The starting design is a nanobody directed against a PPC domain-containing protein from the Bacillus cereus group. It lies across a tyrosine-rich face of strands and their adjoining loops.

Target sequence, possibly one domain of the protein: MRGSLLGDDSLDVYKFTVAEPRNLHIAVQNENKIGMTWVLHHESDLQQYVAYGKEQGDSIIESYQAKPGTYYLYVYKYTNQNGTYQLSIN

Starting nanobody: QWQLVESGGGLVQAGGSLRLSCTASGFTISNAFFGWYRQTAGNEREWVAFIDTDGETDYADSVKGRFTISRDNAKNTVYLQMNSLKPEDTAVYYCAAIRGTADLGYHWGQGTPVTVSS

Folding the sequences together gives this model.
């Protein structure tokens, strides 16, 4: 899945559902090496993330043991730079 | 309700140093990412520095090697150590927390003004 963070568009939000407990592998490929990261929330607590991406080369990656429910993945930039990214949720 | 309060700004001569503080109330900083930003009149806010919950940092090219962001979870405070200050560093400095995403905007307090004289 491909996304972009351009100009005033500093945040992309993705919603998905986990039906059975599983390990999620979330990766964002930082195609323009901008200041960006991601956080993951479960629907039960939108004030506290359950996982966040860690830099590993050009990738921002984390694995998370997910319980069932609806999740919100927030991909955002913290700099003024513009860029594109590739998102995978496996 | 949560709040961020910046402090430590002032007037300093070029080549000098200042340490800015950003103290949080209403939440524990150990679960938040932080950024420092600065703004001059008539311009958009400019990103300066970033720190994640593991203490990994990133900096704007214009301040790399001169500025250091750090956190002290026991004092619920984030710092910006500014060394080798230049007149172009003159701005109002703001901190912002990136925590729960239901609250997607950064909190922008009143800021702390820094003036660097030549």
């Amino acid at each position: 899945m491909r996304g972009s963070l351009l100009g005033d568009d500093s945040l992309d939000v993705y919603k998905f559902t986990v039906a059975e407990p599983r390990n999620l592998h979330i990766a964002v490929q930082n195609e323009n090496k901008i200041g960006m990261t991601w956080v993951l929330h479960h629907e039960s607590d939108l004030q506290q993330y359950v996982a966040y991406g860690k830099e590993q080369g050009d990738s921002i990656i984390e694995s998370y043991q997910a319980k069932p429910g609806t999740y919100y993945l927030y991909v955002y930039k913290y700099t003024n730079q513009n860029g594109t990214y590739q998102l995978s949720i496996n | 309700q949560w709040q961020l309060v910046e402090s430590g700004g002032g007037l300093v001569q070029a080549g000098g140093s200042l340490r800015l503080s950003c103290t949080a109330s209403g939440f524990t900083i150990s679960n938040a990412f932080f950024g420092w930003y600065r703004q001059t009149a008539g311009n958009e806010r400019e990103w300066v520095a970033f720190i994640d919950t593991d203490g990994e940092t990133d900096y704007a090219d214009s301040v790399k090697g001169r500025f250091t962001i750090s956190r002290d979870n026991a004092k619920n405070t984030v710092y910006l150590q500014m060394n080798s200050l230049k007149p172009e560093d003159t701005a109002v400095y703001y901190c912002a927390a990136i925590r729960g995403t239901a609250d997607l905007g950064y909190h922008w307090g009143q800021g702390t003004p820094v003036t660097v004289s030549s």

All structures and binding effects described here are computed, so they are plausible estimates rather than measurements. Residues are numbered sequentially along each chain, not by an antibody scheme.

In the binder's CDR1, F33 rests on target T37, V39, Y52 and Y76. In CDR2, D54 pairs with target K54, while F50 and D58 meet target Y78. CDR3 reaches target L11, Q47, Y74 and Y76, and framework residues Y37, R45 and W47 hold the target loop from Y78 to N80. Each mutant is compared with the parent sequence, meaning the best design so far.

## Mutant 1: A102W

Binder A102, in CDR3, only grazes target L46 and Y74. With tryptophan in its place, predicted binding is essentially unchanged. The large ring finds no lasting partner, which probably explains why it adds nothing, and alanine stays.

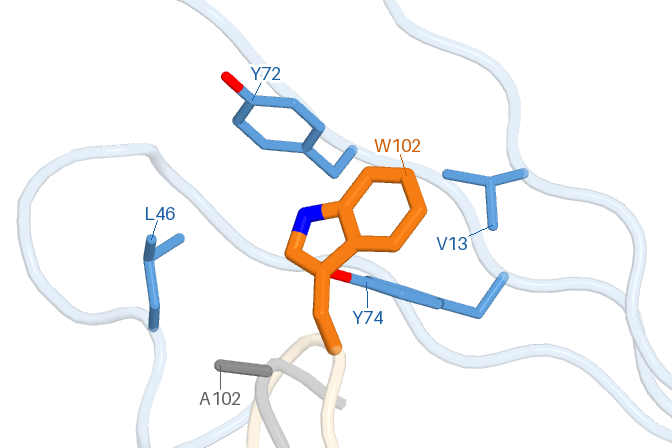
A102W with target L46, Y72 and Y74; the old side chain is gray, the new one orange and the target residues blue. In every panel, a dashed line is a polar contact in that particular model; a bond that most other predictions lack is treated as absent in the text.

## Mutant 2: N31I+L104F

Binder N31 in CDR1 touches and hydrogen-bonds to target Q48, while L104 in CDR3 lies against target L11 and Y74. The double mutant ranks about level with the parent sequence and is set aside. I31 keeps the contact without the hydrogen bond, and F104 meets target L11 and Y76, apparently trading one tyrosine for another.

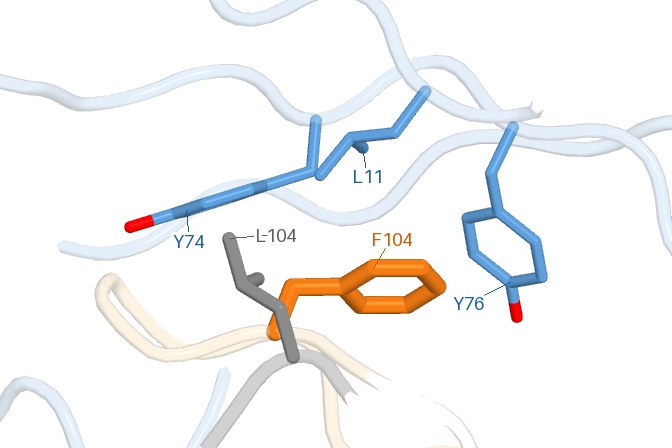
L104F beside target L11, Y74 and Y76.

## Mutant 3: T53P

Proline replaces T53, a CDR2 residue resting on target Y49. The result is a large predicted gain, and this mutant becomes the parent sequence.

P53 touches both Y49 and Y52 of the target. Binder N31 and F33 now reach target Y49 too, although F33 leaves target T37, and binder D54 adds a backbone hydrogen bond to target Y52. Proline restricts the backbone and offers a nonpolar ring, so it may hold CDR2 in a shape that fits the two tyrosines.

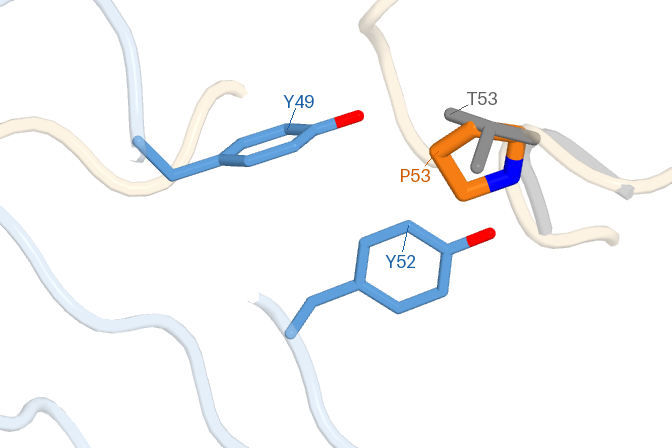
T53P beside target Y49 and Y52.

## Mutant 4: F50M+D54G+R99K

In CDR2, F50 contacts target Y78, and D54 forms hydrogen bonds with target Y52 and a salt bridge with target K54. In CDR3, R99 hydrogen-bonds to target Q47. Computed binding goes down sharply when all three change.

M50 still reaches target Y78, but G54 keeps only its backbone bond, K99 has no stable partner, and CDR1 loses contact with target Y49. Several losses may add up, and their shares cannot be separated here.

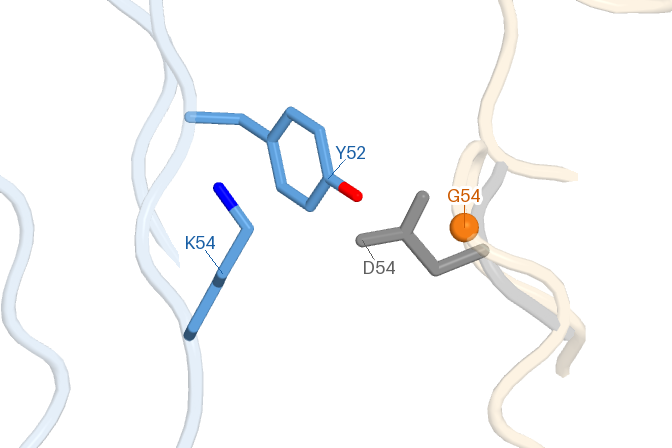
D54G with target Y52 and K54.

## Mutant 5: A32R+L104P+Y106F

Binder A32 in CDR1 has no persistent contact. In CDR3, L104 touches target L11 and Y74, and Y106 hydrogen-bonds to the backbone of target K77. Predicted binding is improved, and all three substitutions are carried forward.

R32 bonds to the backbone of target Q47, P104 keeps the leucine's partners, and F106 settles against target Y76 and Y78. The backbones of binder R99 and G105 also bond to target Y76, while D54 loses its backbone bond. Removing the hydroxyl may free ring 106 to pack among aromatic neighbours, but the gain belongs to the set.

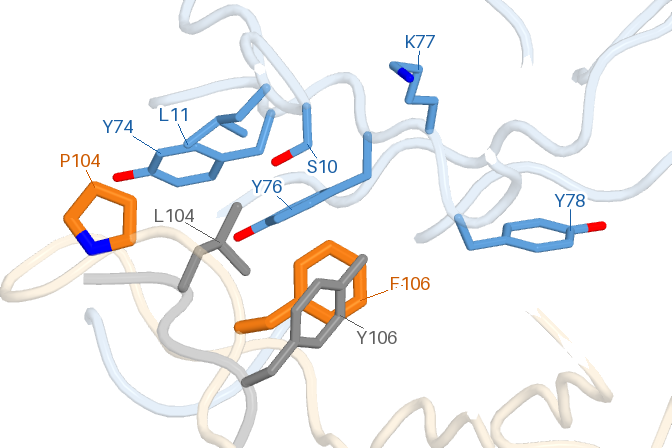
L104P and Y106F with target L11, Y74, Y76, K77 and Y78.

## Mutant 6: G100T+T101A

In CDR3, G100 brushes target H41 and L46, and T101 shares a backbone-to-backbone hydrogen bond with target L46. This mutant scores above the parent sequence and replaces it.

T100 now touches target Q47. A101 keeps the backbone bond, nestles among target H41, L46 and Y74, and adds a backbone bond to that tyrosine, although binder R99 loses its bond to target Y76. A small side chain may let the loop sit closer, but either substitution could supply the gain.

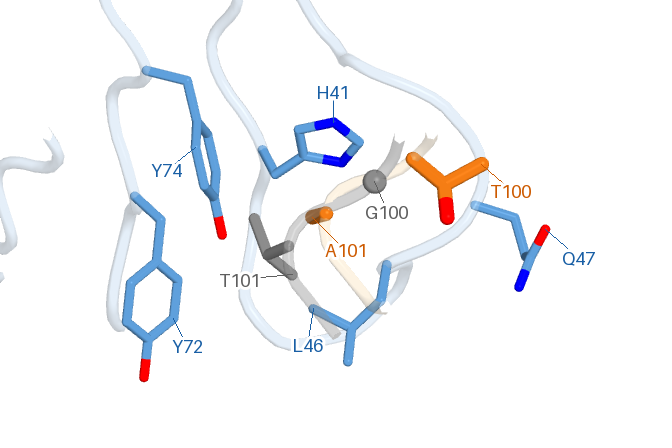
G100T and T101A with target H41, L46, Q47 and Y74.

## Mutant 7: D52S+I98T+F106Y

Binder D52 in CDR2 lies against target Y52. In CDR3, I98 contacts target Y76, and F106 contacts target Y76 and Y78. Together the substitutions give a large predicted loss.

S52 scarcely reaches its partner, T98 stays on target Y76, and Y106 returns to the backbone of target K77. Binder N31, R32 and G105 lose hydrogen bonds. Poorer packing against the tyrosines is a likely cause.

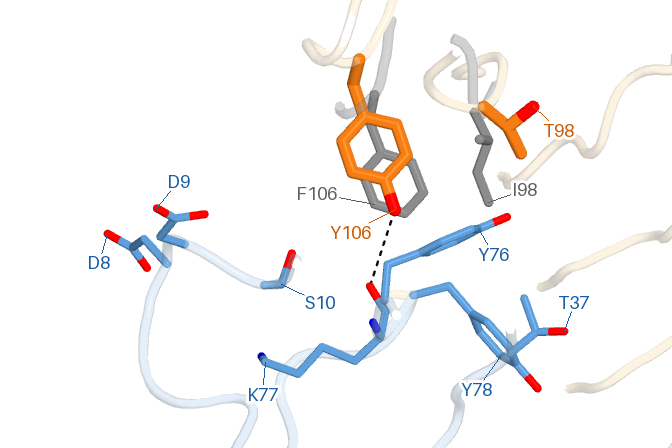
I98T and F106Y with target T37, Y76, K77 and Y78.

## Mutant 8: I98W

Here binder I98, on target Y76, is changed alone, and the mutant ranks lower. Tryptophan keeps that contact and extends to target L11, but the backbone bond from binder G105 to target Y76 disappears. The extra bulk may displace the neighbouring stretch of CDR3.

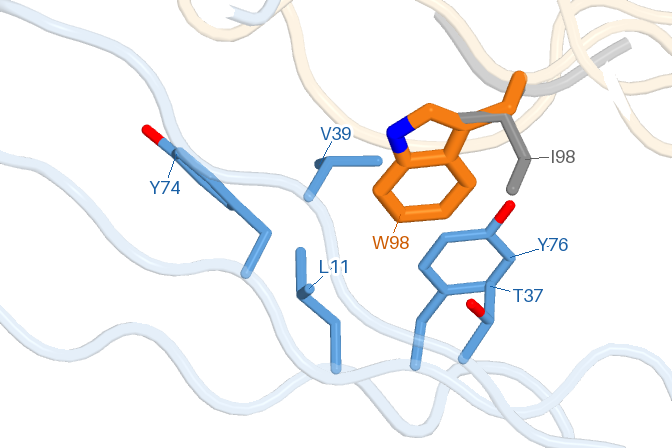
I98W among target L11, T37, V39, Y74 and Y76.

## Mutant 9: D54G

Binder D54 hydrogen-bonds to target Y52 and forms the salt bridge with target K54. Removing its side chain leaves computed binding about the same, and the parent sequence is retained.

G54 bonds to target Y52 through its backbone. The salt bridge seems to be worth little, perhaps because water competes for both charges. The loss in mutant 4 therefore more likely involves F50M, R99K or the combination, though the parent sequence differed there.

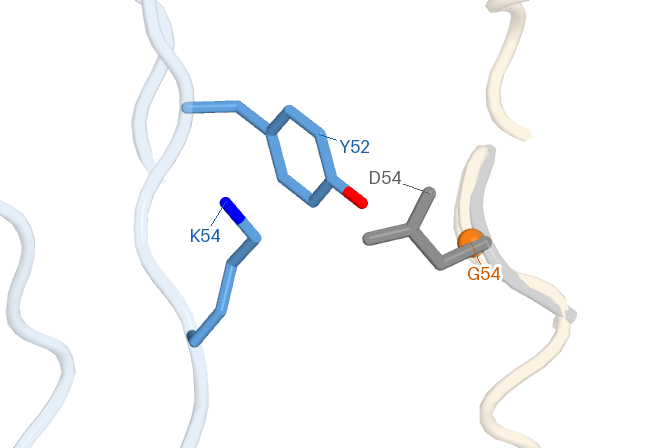
D54G next to target Y52 and K54.

## Mutant 10: T100L

Leucine replaces binder T100, which leans on target Q47. Predicted binding is reduced. L100 makes only glancing contact with target V39, H41 and L46, while binder F106 leaves target Y78 and binder N31 loses its bond to target Y49. The longer side chain probably fits poorly and shifts the binder.

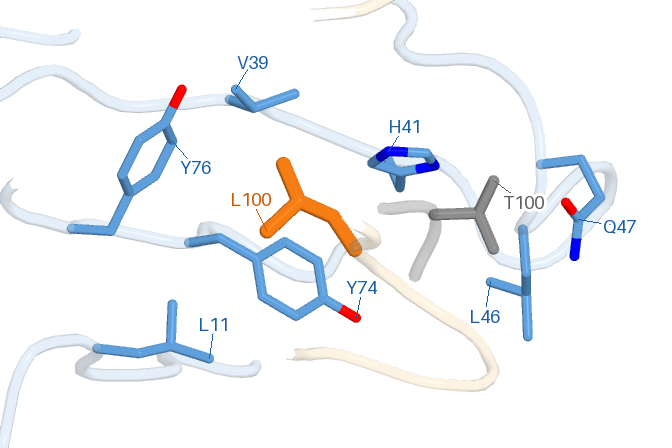
T100L with target V39, H41, L46 and Q47.

## Mutant 11: I98V+A101S+A102L

Within CDR3, I98 touches target Y76, A101 sits among target H41, L46 and Y74, and A102 skims target L46 and Q47. The mutant scores far below the parent sequence.

V98 keeps its partner and L102 gains a hold on target L46, but S101 retains only the backbone bonds. Binder D52 and G105 also lose their contacts. A hydroxyl may be unwelcome where alanine's methyl fitted, although that change is not isolated.

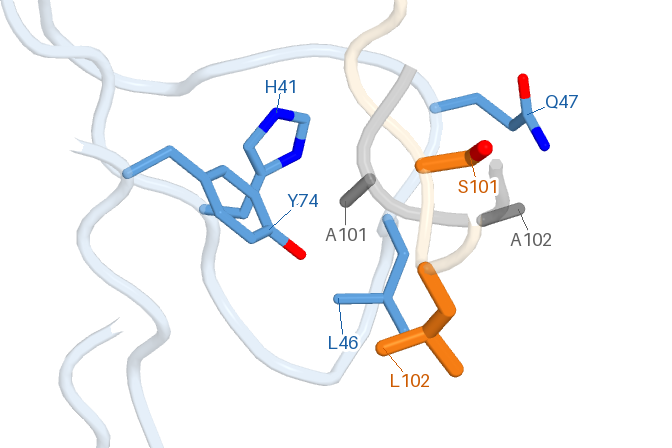
A101S and A102L with target H41, L46, Q47 and Y74.

## Mutant 12: F106I

The ring of binder F106 lies against target Y76 and Y78. With isoleucine there, computed binding goes down. I106 leaves both tyrosines and merely grazes target S10, and binder D52 slips off target Y52. Hydrophobicity alone seems insufficient, and the reach and flat face of a ring probably matter.

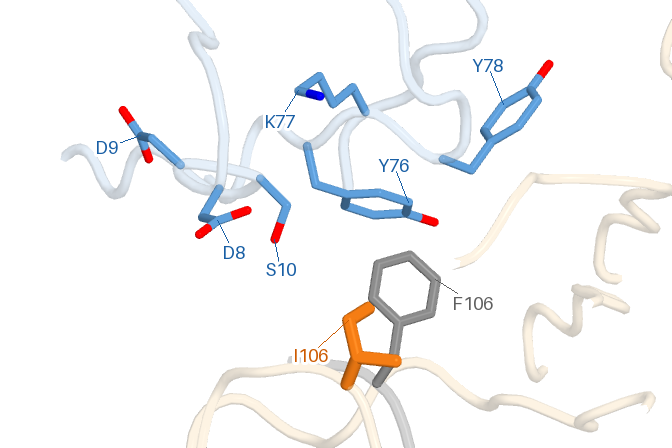
F106I with target S10, Y76, K77 and Y78.

## Mutant 13: P53V

Valine takes the place of binder P53, which spans target Y49 and Y52. A large predicted loss follows. V53 holds only target Y52, binder D52 loses that tyrosine, and in CDR3 both G105 and F106 disengage from target Y76. Since valine is also nonpolar and similar in size, proline's ring shape or backbone restraint is the likelier asset.

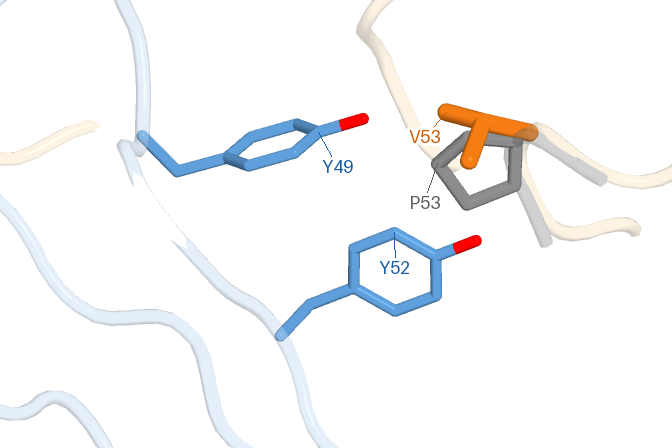
P53V beside target Y49 and Y52.

## Mutant 14: F33I+I98D

Binder F33 covers target T37, V39, Y49 and Y52, and binder I98 rests on target Y76. This mutant ranks far lower. It cannot be placed reliably on the target, so no new contacts explain the result. Removing a central ring while putting a charge at a packing site is a plausible cause.

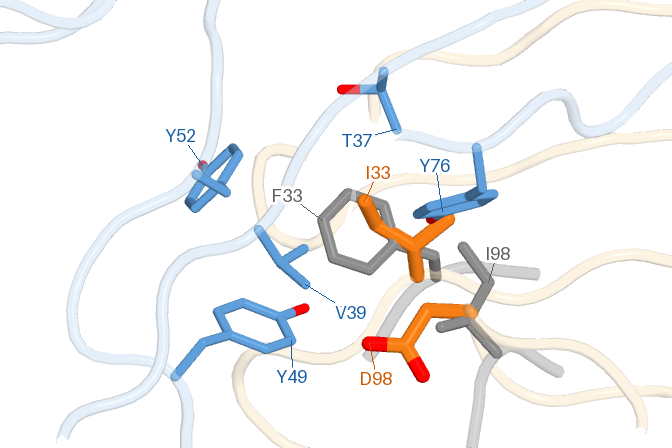
F33I and I98D with target T37, V39, Y49, Y52 and Y76.

## Mutant 15: D58S

In CDR2, D58 touches and hydrogen-bonds to target Y78, but lies near the like charge of target E55. With serine, predicted binding is effectively unchanged, so aspartate stays. S58 preserves the hydrogen bond, and relief from repulsion may offset the lost packing.

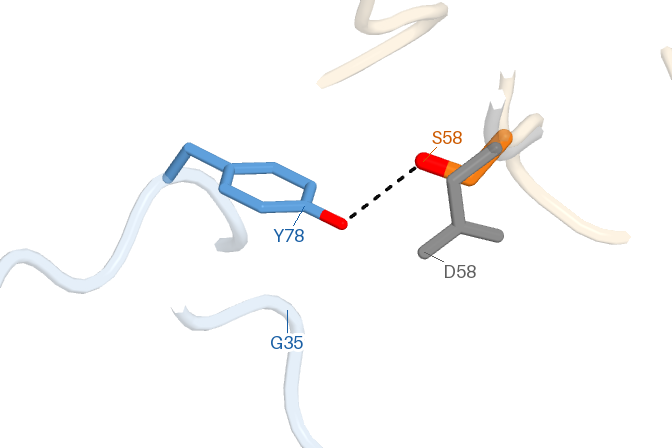
D58S with target G35 and Y78.

## Mutant 16: P53T+P104L+F106Y

Three binder positions revert to their starting residues. P53 contacts target Y49 and Y52, P104 contacts target L11 and Y74, and F106 contacts target Y76 and Y78. Computed binding goes down steeply.

T53 hydrogen-bonds to both its tyrosines but packs only against target Y49. L104 keeps just target Y74, and Y106 again turns to the backbone of target K77. The new hydrogen bonds apparently fail to repay the lost packing.

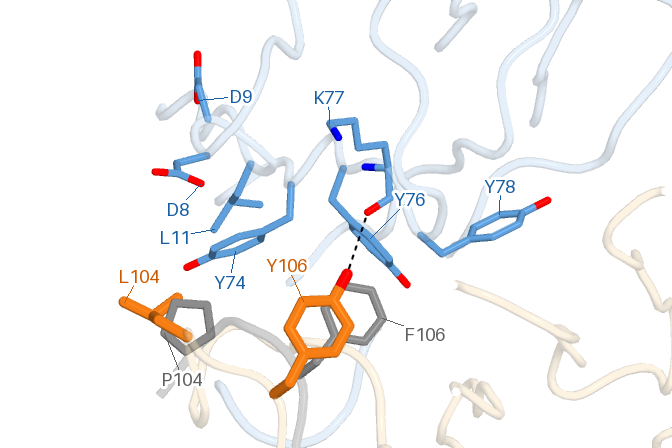
P104L and F106Y with target L11, Y74, Y76, K77 and Y78.

## Mutant 17: F33M

Binder F33, spread over target T37, V39, Y49 and Y52, now changes alone. Predicted binding is greatly reduced. Methionine misses target Y49 while keeping the other partners, and binder D52 loses target Y52. A flexible chain is probably a poor replacement for a broad, rigid ring on this surface.

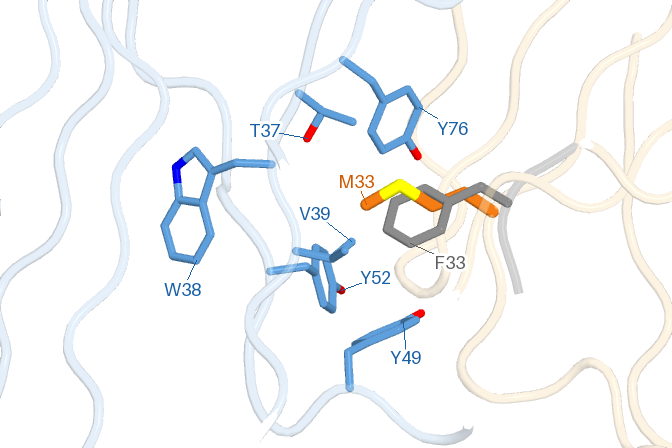
F33M with target T37, V39, Y49 and Y52.

## Mutant 18: T100L+A101W

Binder T100 meets target Q47, and binder A101 fits against target H41, L46 and Y74. Enlarging both brings a predicted loss. L100 reaches target V39, Y74 and Y76, and W101 keeps alanine's packing partners, but the backbone hydrogen bonds of binder positions 101 and 105 vanish. Bulk may prop the main chain away from the target.

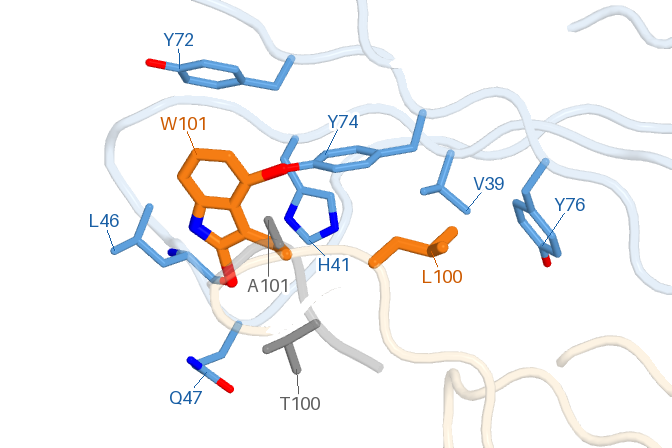
T100L and A101W with target V39, H41, L46, Q47, Y74 and Y76.

## Mutant 19: P53N+T100L+A101T

Binder P53 lies on target Y49 and Y52, T100 on target Q47, and A101 against target H41, L46 and Y74. The mutant ranks far below the parent sequence.

N53 touches both tyrosines and bonds to target Y49, while L100 moves to target V39 and H41. T101 keeps only its backbone bond to target Y74. Losing both proline's restraint and alanine's close fit could explain the drop.

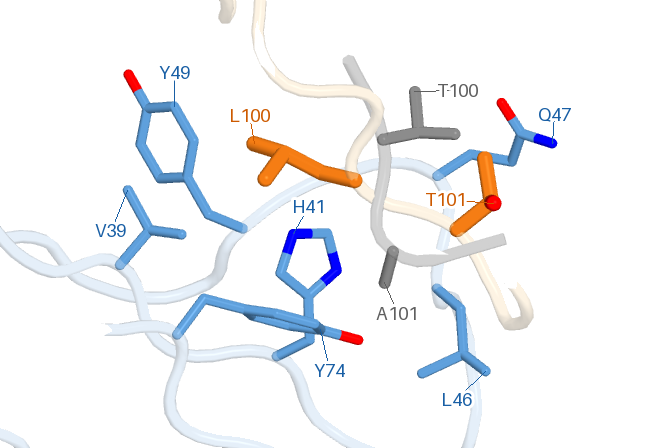
T100L and A101T with target V39, H41, L46, Q47 and Y74.

## The resulting design

The best design is mutant 6, which carries A32R+T53P+G100T+T101A+L104P+Y106F. Its predicted binding is far above that of the starting nanobody, and its interface is modelled with confidence.

Final sequence: QWQLVESGGGLVQAGGSLRLSCTASGFTISNRFFGWYRQTAGNEREWVAFIDPDGETDYADSVKGRFTISRDNAKNTVYLQMNSLKPEDTAVYYCAAIRTAADPGFHWGQGTPVTVSS

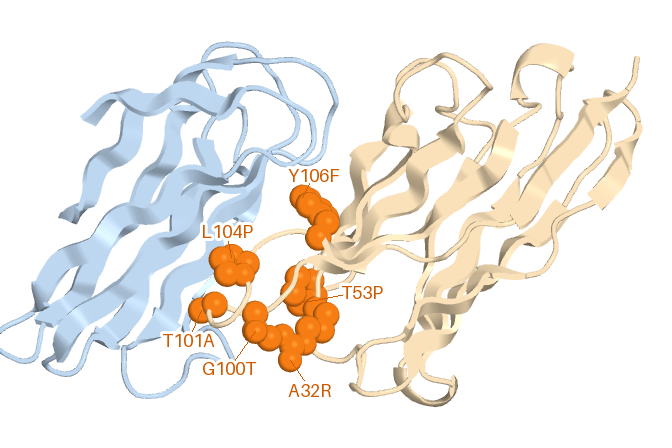
The whole final complex, with the target pale blue, the binder pale orange and side chains that differ from the start as orange spheres.

The predictions favor a binder that packs closely against the target's tyrosines. Single substitutions give the clearest support for binder F33 and P53 at target Y49 and Y52, and for F106 at target Y76 and Y78. In CDR3 they also favor I98 over tryptophan and T100 over leucine. Binder A101 appears to suit the niche at target H41, L46 and Y74, but like R32 and P104 it is supported only in combination. The framework contacts with target Y78 to N80 persist but remain untested, whereas binder positions 54, 58 and 102 each tolerate the single change tried.

The predictions disfavor replacing the rings at binder positions 33 and 53, adding bulk at 98, 100 or 101, and probably adding polarity at 98 or a hydroxyl at 106. They favor a compact CDR3 whose backbone comes close enough to hydrogen-bond with target L46, Y74 and Y76.